Q: The target is ribosomal protein L6 from Malawimonas, possibly just one domain of it. Its site consists mostly of strands and loops, and the binder is a 63-residue minibinder with two helices joined by a loop.

Target sequence: MSNIGKIPILIPNDVNIMIVDNYITIQGNMGISVNSFPNGITIAQKNNLLYIKTINREYDAVWGTFRSLIKNMIIGVTKGYIIKLKIIGIGYKASIIKNTLRLKIGYTNPMRIRIPLDVKIKCVRNTIIYLYSSNLQKIKEFATLVRSYKKPDPYKGKGIRFFNEVVVLKEGKKKTK

Starting binder: MSEEERREERRRKLEFFYRMAKAALERLEARLEDAGDDAPEDFSELLKLFARVLKKMKKKLES

A model of the two together, with the target as the first chain:
């Protein structure tokens, strides 16, 4: 009898997993991640497959949550989470100074944002910002913070936007005389 | 592959993970010292988690 909850997780070749007692440690190119699991869950690895079993059906909801957790850990240590931001506007640019993201975005003084310890950042041509992290929540929070400094202008689209963000431009008001 | 070879392979894997986890903990501790007041809100829980798993790994390596 096949059950969606009993389908093993495929472990990529570049991922290593170690289970000690109630702790699972997952290692990949981007780093190492650790988590614990409750006594109602058992985990066994056979070759490239990770099997997650519950003691009884009482733990089925916990099983689903934990399966998702493991999948996210694998993504985090292999590819990581990536968010891409674009700065639009003449003279607008970004640069990285040590642990600080510096934004020239039309204010008198450049804005300075401290980069979180769990987020890696790369600026390309001073107009594209790549954010990398193993923590999805943290990278989303930081990306939203950065965008909030200069949300896209609805008339010319100037500002900081997510790369996949669709900015619907409004028709401008007629110029004053 | 003999049982003895499998046991040695598992021990080498455990030692590898111990070194990786210990290095990760040391990096977290160094980042805390560097960050001061800017430490991430989940830093304490992550530090505790690595410390606990390192203790378990060390105990298994010593047995």
């Amino acid at each position: 009898m096949s059950n969606i909850g009993k389908i093993p997780i495929l472990i990529p070749n570049d991922v290593n997993i170690m289970i000690v007692d109630n702790y699972i440690t997952i290692q990949g190119n981007m780093g190492i991640s650790v988590n614990s699991f409750p006594n109602g869950i058992t985990i066994a690895q056979k070759n490239n497959l990770l099997y997650i079993k519950t003691i009884n059906r009482e733990y089925d909801a916990v099983w689903g949550t934990f399966r998702s957790l493991i999948k996210n850990m694998i993504i985090g240590v292999t590819k990581g989470y990536i968010i891409k931001l674009k700065i639009i506007g003449i003279g607008y640019k970004a640069s990285i100074i040590k642990n600080t993201l510096r934004l020239k975005i039309g204010y008198t003084n450049p804005m300075r944002i401290r980069i979180p310890l769990d987020v890696k950042i790369k600026c390309v041509r001073n107009t594209i910002i790549y954010l990398y992290s193993s923590n999805l929540q943290k990278i989303k929070e930081f990306a939203t913070l950065v965008r909030s400094y200069k949300k896209p202008d609805p008339y010319k689209g100037k500002g900081i936007r997510f790369f996949n963000e669709v900015v619907v431009l409004k028709e401008g008001k007629k110029k004053t005389k | 592959m003999s049982e003895e070879e499998r046991r040695e392979e598992r021990r080498r894997k455990l030692e590898f993970f111990y070194r990786m986890a210990k290095a990760a903990l040391e990096r977290l501790e160094a980042r805390l010292e560097d960050a001061g007041d800017d430490a991430p809100e989940d830093f304490s829980e992550l530090l505790k988690l690595f410390a606990r798993v390192l203790k378990k790994m060390k105990k298994k390596l010593e047995s």

What kind of evidence is there?

A: All structures and binding effects here are computed predictions, with no experimental measurements behind them. Each variant is compared with the baseline, the best design so far.

Q: Is F to N at position 16, with L to R at position 49, likely to strengthen binding?

A: No, it probably weakens it greatly. Binder F16 lies against target Q27, and binder L49 against target Y23 and V34. The variant cannot be placed reliably; polar replacements may spoil this packing.

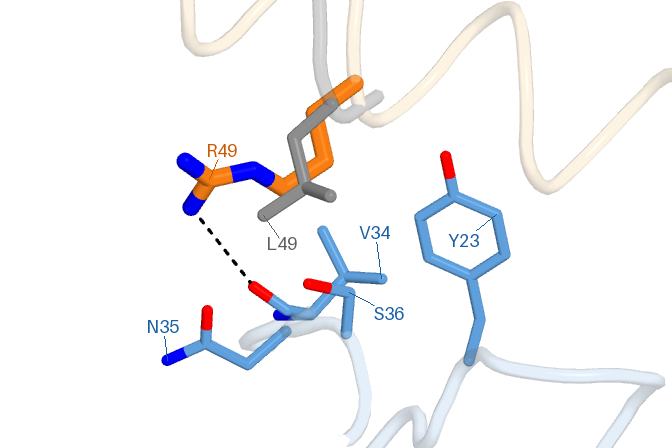
L to R at position 49 beside target Y23 and V34, with the old side chain gray, the new one orange and target residues blue. Each close-up shows one of several predicted models, with close polar atoms joined by dashes; some don't hold up in repeat predictions, and the text doesn't count them.

Q: Does F to W at position 17, with F to V at position 50, reduce binding?

A: Yes, sharply in the prediction, and the pose becomes uncertain. Binder F17 nestles among target N16, I17, M18, T25 and Q27, where tryptophan may be too bulky. Valine may be too short to replace binder F50 against target I32 and V34.

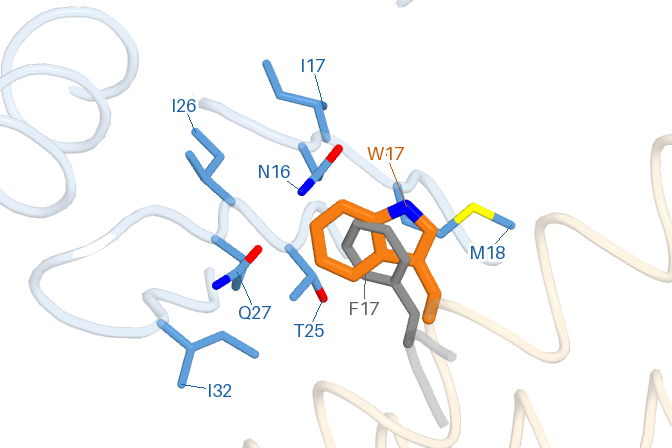
F to W at position 17, near target M18, T25 and Q27.

Q: Does binding survive K to Y at position 13 and K to L at position 56 intact?

A: No, it is predicted to weaken. Binder K13 hydrogen-bonds to the backbone of target I17, and binder K56 forms a salt bridge with target D21. Both positive charges go, though no dependable pose shows which matters.

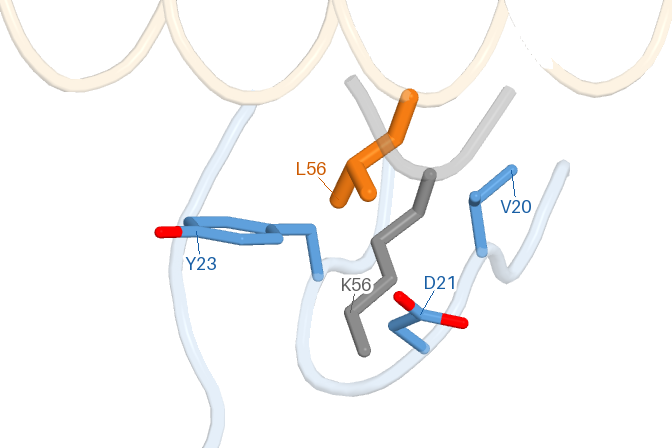
K to L at position 56, near target D21 and Y23.

Q: What is the expected outcome of D to N at position 38 and F to Y at position 50?

A: Probably much improved binding, making this the baseline. Binder residue 38 trades its salt bridge with target R114 for hydrogen bonds to target K98's backbone and N99. Binder Y50 still touches target V34. Binder R31 gains hydrogen bonds to target N99 and V119's backbone, and binder L28 meets target L117. A neutral amide may let the loop settle better, but neither mutation is isolated.

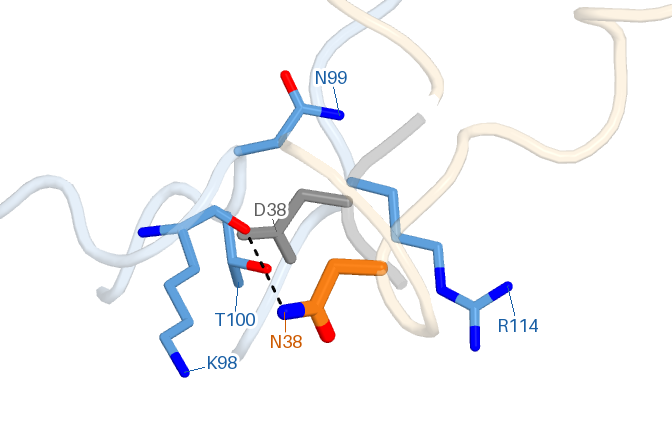
D to N at position 38, near target K98, N99 and R114, with the old binder overlaid on the new pose.

Q: What happens with A to G at position 24 and N to E at position 38?

A: Binding probably deteriorates badly. Binder G24 loses alanine's faint contact with target I32, and glycine can loosen a helix. Binder E38 restores the bridge to target R114, but the bonds to target K98 and N99 vanish. That bridge seems a poor exchange.

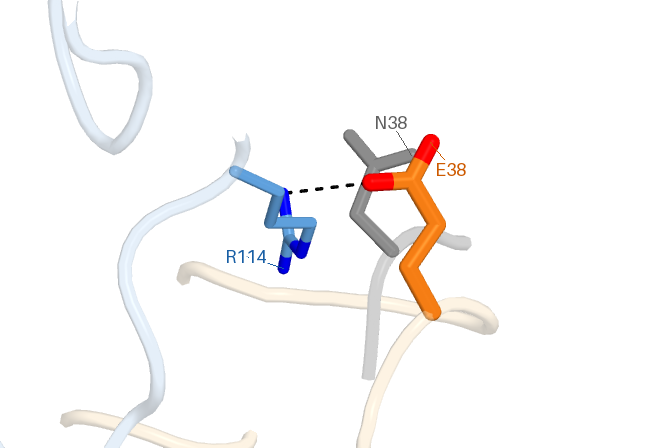
N to E at position 38, near target R114, with the old binder overlaid on the new pose.

Q: How do N to F at position 38 and Y to T at position 50 affect the thermodynamic favourability of binding?

A: It is predicted to fall steeply, with no trustworthy pose. Phenylalanine's side chain cannot hydrogen-bond as asparagine's does, and threonine may not reach target V34.

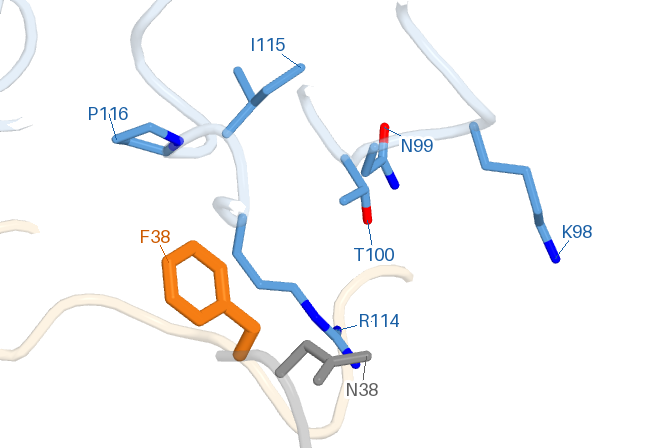
N to F at position 38, near target K98 and N99.

Q: Are L to S at position 46 and L to H at position 49 likely to strengthen binding?

A: No, they probably weaken it severely. On the binder's second helix, L46 touches target D118, while L49 covers target Y23, V34 and N35. The new placement is unclear, but losing hydrophobic surface is a plausible cause.

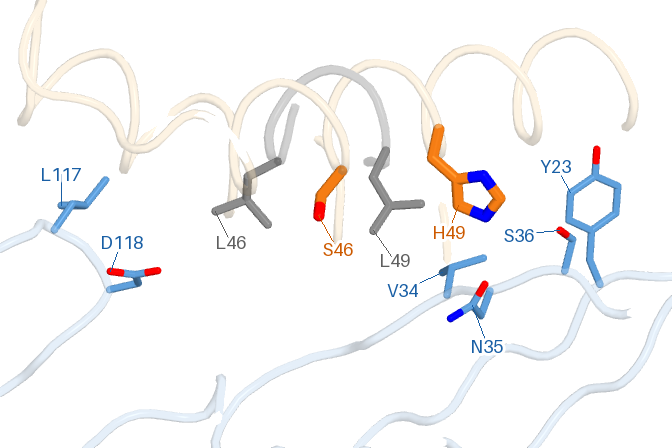
L to S at position 46 and L to H at position 49, near target Y23, V34 and D118.

Q: Do A to T at position 24 and L to I at position 32 reduce binding?

A: Yes, heavily in the model. Binder T24 sits more firmly on target I32, but binder residues 28 and 32 both leave target L117. Both replacements branch close to the backbone, which helices often accommodate poorly.

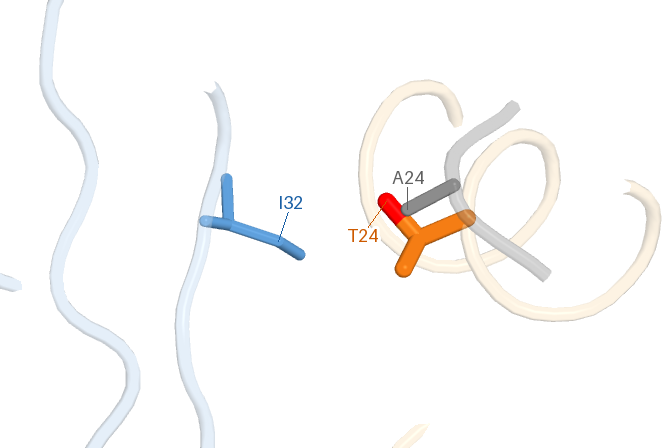
A to T at position 24, near target I32.

Q: Does binding survive L to Y at position 32 and R to Q at position 52?

A: No, it probably weakens. Binder Q52 rests on target Y23 as arginine does, but binder Y32 loses target L117, and binder D42 nears the like-charged target D118. The contacts point more toward position 32.

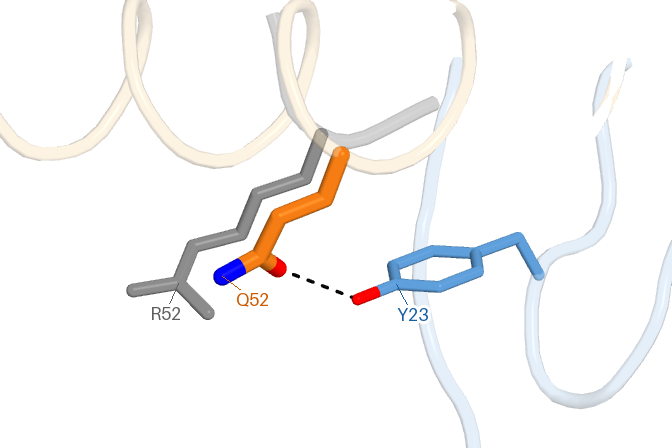
R to Q at position 52, near target Y23.

Q: What is expected from R to F at position 31 and F to V at position 43?

A: Probably much diminished binding. Binder R31 hydrogen-bonds to target N99 and the backbone of target P116, L117 and V119. Phenylalanine touches target L117 but cannot supply those bonds. Binder residue 43 also loses its contact with that leucine.

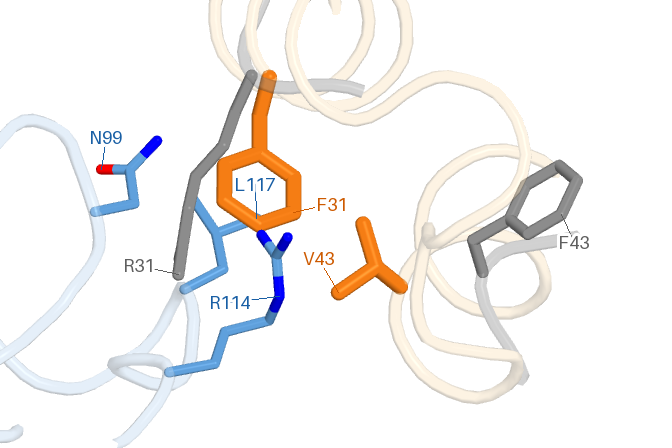
R to F at position 31 and F to V at position 43, near target N99 and L117, with the old binder overlaid on the new pose.

Q: What happens with Y to I at position 50 and M to F at position 57?

A: Binding probably deteriorates markedly, and the docking is unresolved. Removing the ring from target V34 may leave a gap, while replacing flexible methionine may crowd target T25.

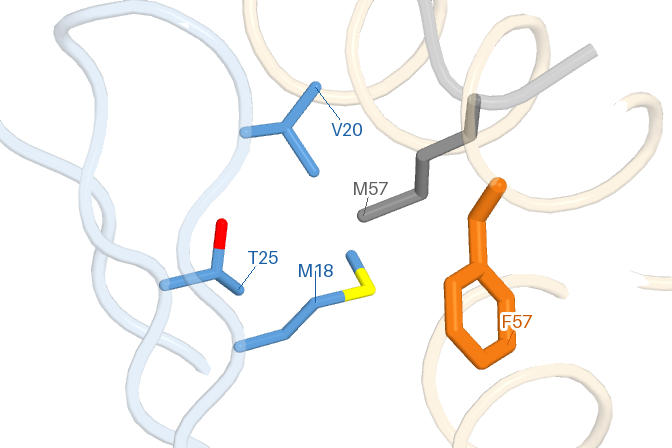
M to F at position 57, near target M18, V20 and T25.

Q: How is favourability affected by R to H at position 31 and L to Y at position 32?

A: It drops far in the prediction. Binder H31 bonds to target N99 through its backbone, but seems too short for arginine's other partners. Binder Y32 again misses target L117, and binder N38 loses its hydrogen bonds.

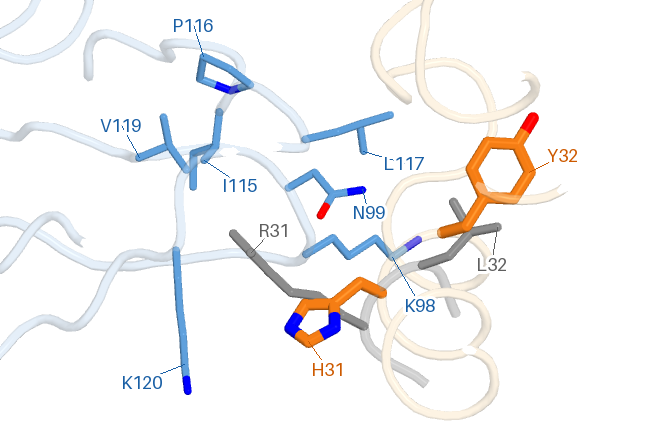
R to H at position 31 and L to Y at position 32, near target N99, L117 and V119.

Q: Are K to G at position 13 and L to A at position 32 likely to strengthen binding?

A: No, they probably weaken it greatly. Binder G13 loses the bond to target I17 and only grazes target M18; binder A32 scarcely reaches target L117. Both look too small.

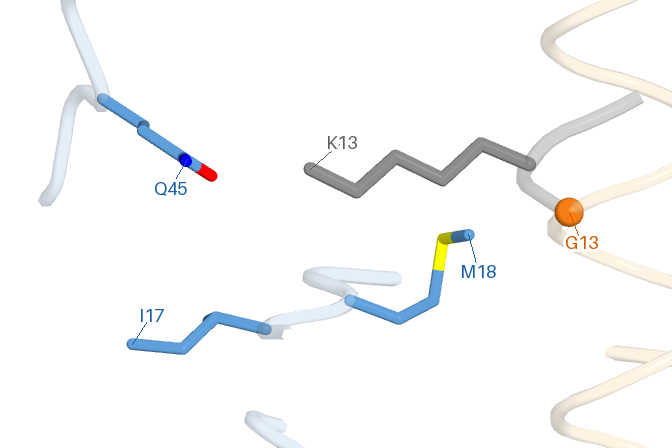
K to G at position 13, near target I17 and M18.

Q: Do V to A at position 53 and K to H at position 56 reduce binding?

A: Yes, a reduction is predicted. Binder A53 keeps target Y23 but loses V34. Binder H56, usually uncharged, turns the salt bridge with target D21 into a hydrogen bond. Binder R31 and N38 also shed bonds.

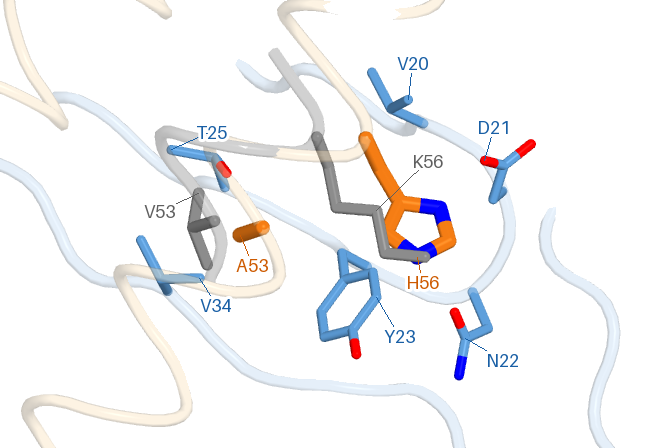
V to A at position 53 and K to H at position 56, near target D21, Y23 and V34.

Q: Does binding survive F to S at position 43 and R to Q at position 52?

A: Yes, it is predicted to improve, and this becomes the baseline. Binder S43 still touches target L117, and binder Q52 target Y23. Contacts with target I115 and V20 fade, so the contacts do not explain the gain.

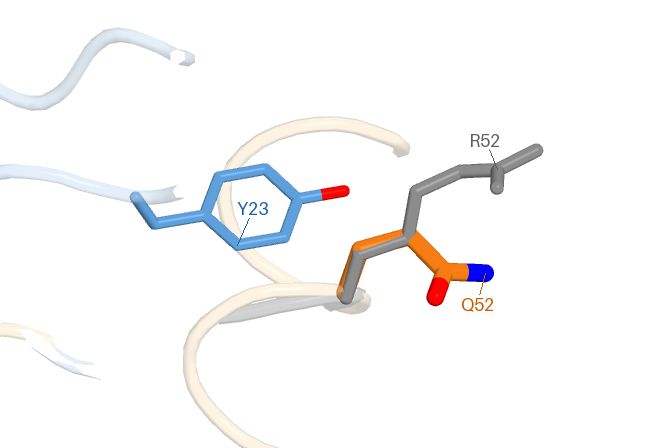
R to Q at position 52, beside target Y23.

Q: What is the expected outcome of L to F at position 28 and K to R at position 60?

A: Probably unchanged binding, so the baseline stays. Binder F28 extends from target L117 to D118. Binder R60, where lysine makes only glancing contact, bonds to target I19's backbone and pairs with target D21. Binder D42 approaching target D118 may offset these additions.

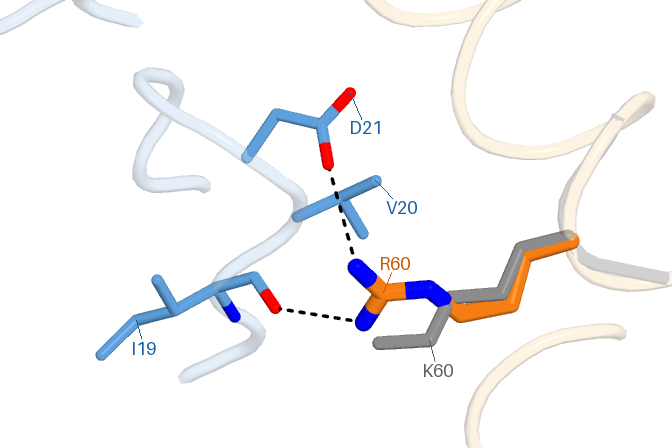
K to R at position 60, near target I19, V20 and D21.

Q: What happens with K to R at position 22 and Q to R at position 52?

A: Binding probably stays level, and neither is kept. Binder residue 22 has no lasting target contact either way. Binder R52 adds a hydrogen bond to target Y23 without evident benefit, hinting that serine 43 matters more to the earlier gain.

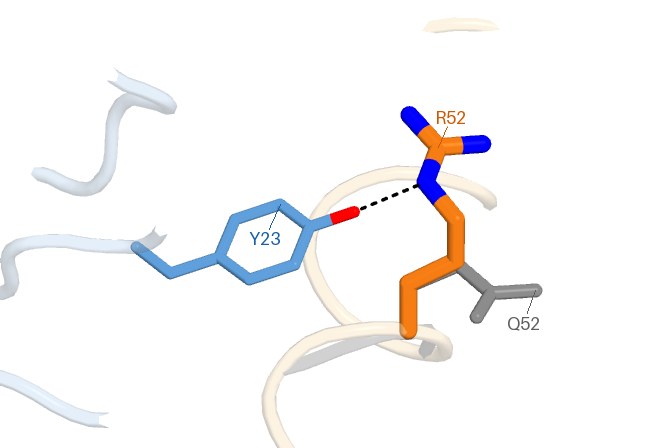
Q to R at position 52, near target Y23.

Q: Which design is best overall?

A: The one with D to N at position 38, F to S at position 43, F to Y at position 50 and R to Q at position 52. It has a confidently modelled interface and far better predicted binding than the start.

Final binder: MSEEERREERRRKLEFFYRMAKAALERLEARLEDAGDNAPEDSSELLKLYAQVLKKMKKKLES

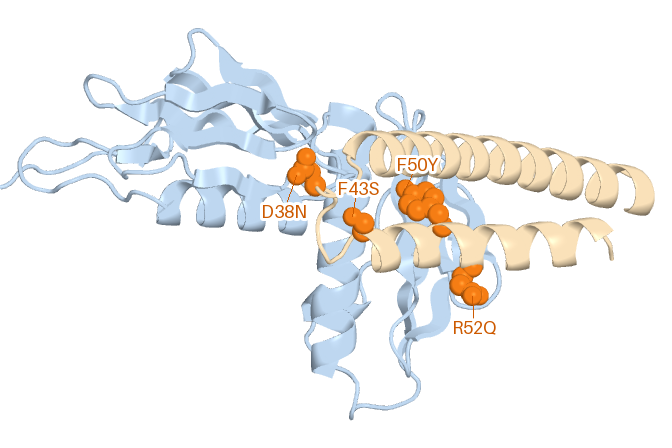
The final complex, target pale blue and binder pale orange, with changed side chains as orange spheres.

Q: What does this target want from a binder?

A: With the caution that mutations come in pairs, the predictions favor covering two patches. Against the target's strands, they favor binder F16, F17, L49, V53 and an aromatic ring at 50, flanked by K13 for the target's backbone and K56 for target D21.

At the target's loops, they favor binder R31 and neutral N38 for hydrogen bonding, with L32 and S43 against target L117. Binder positions 22, 28, 52 and 60 appear more tolerant.

They argue against an acid at 38, replacing R31 or L32, polar residues at 49, and smaller side chains at 50 or 53. Extra salt bridges or hydrogen bonds do not guarantee better predicted binding.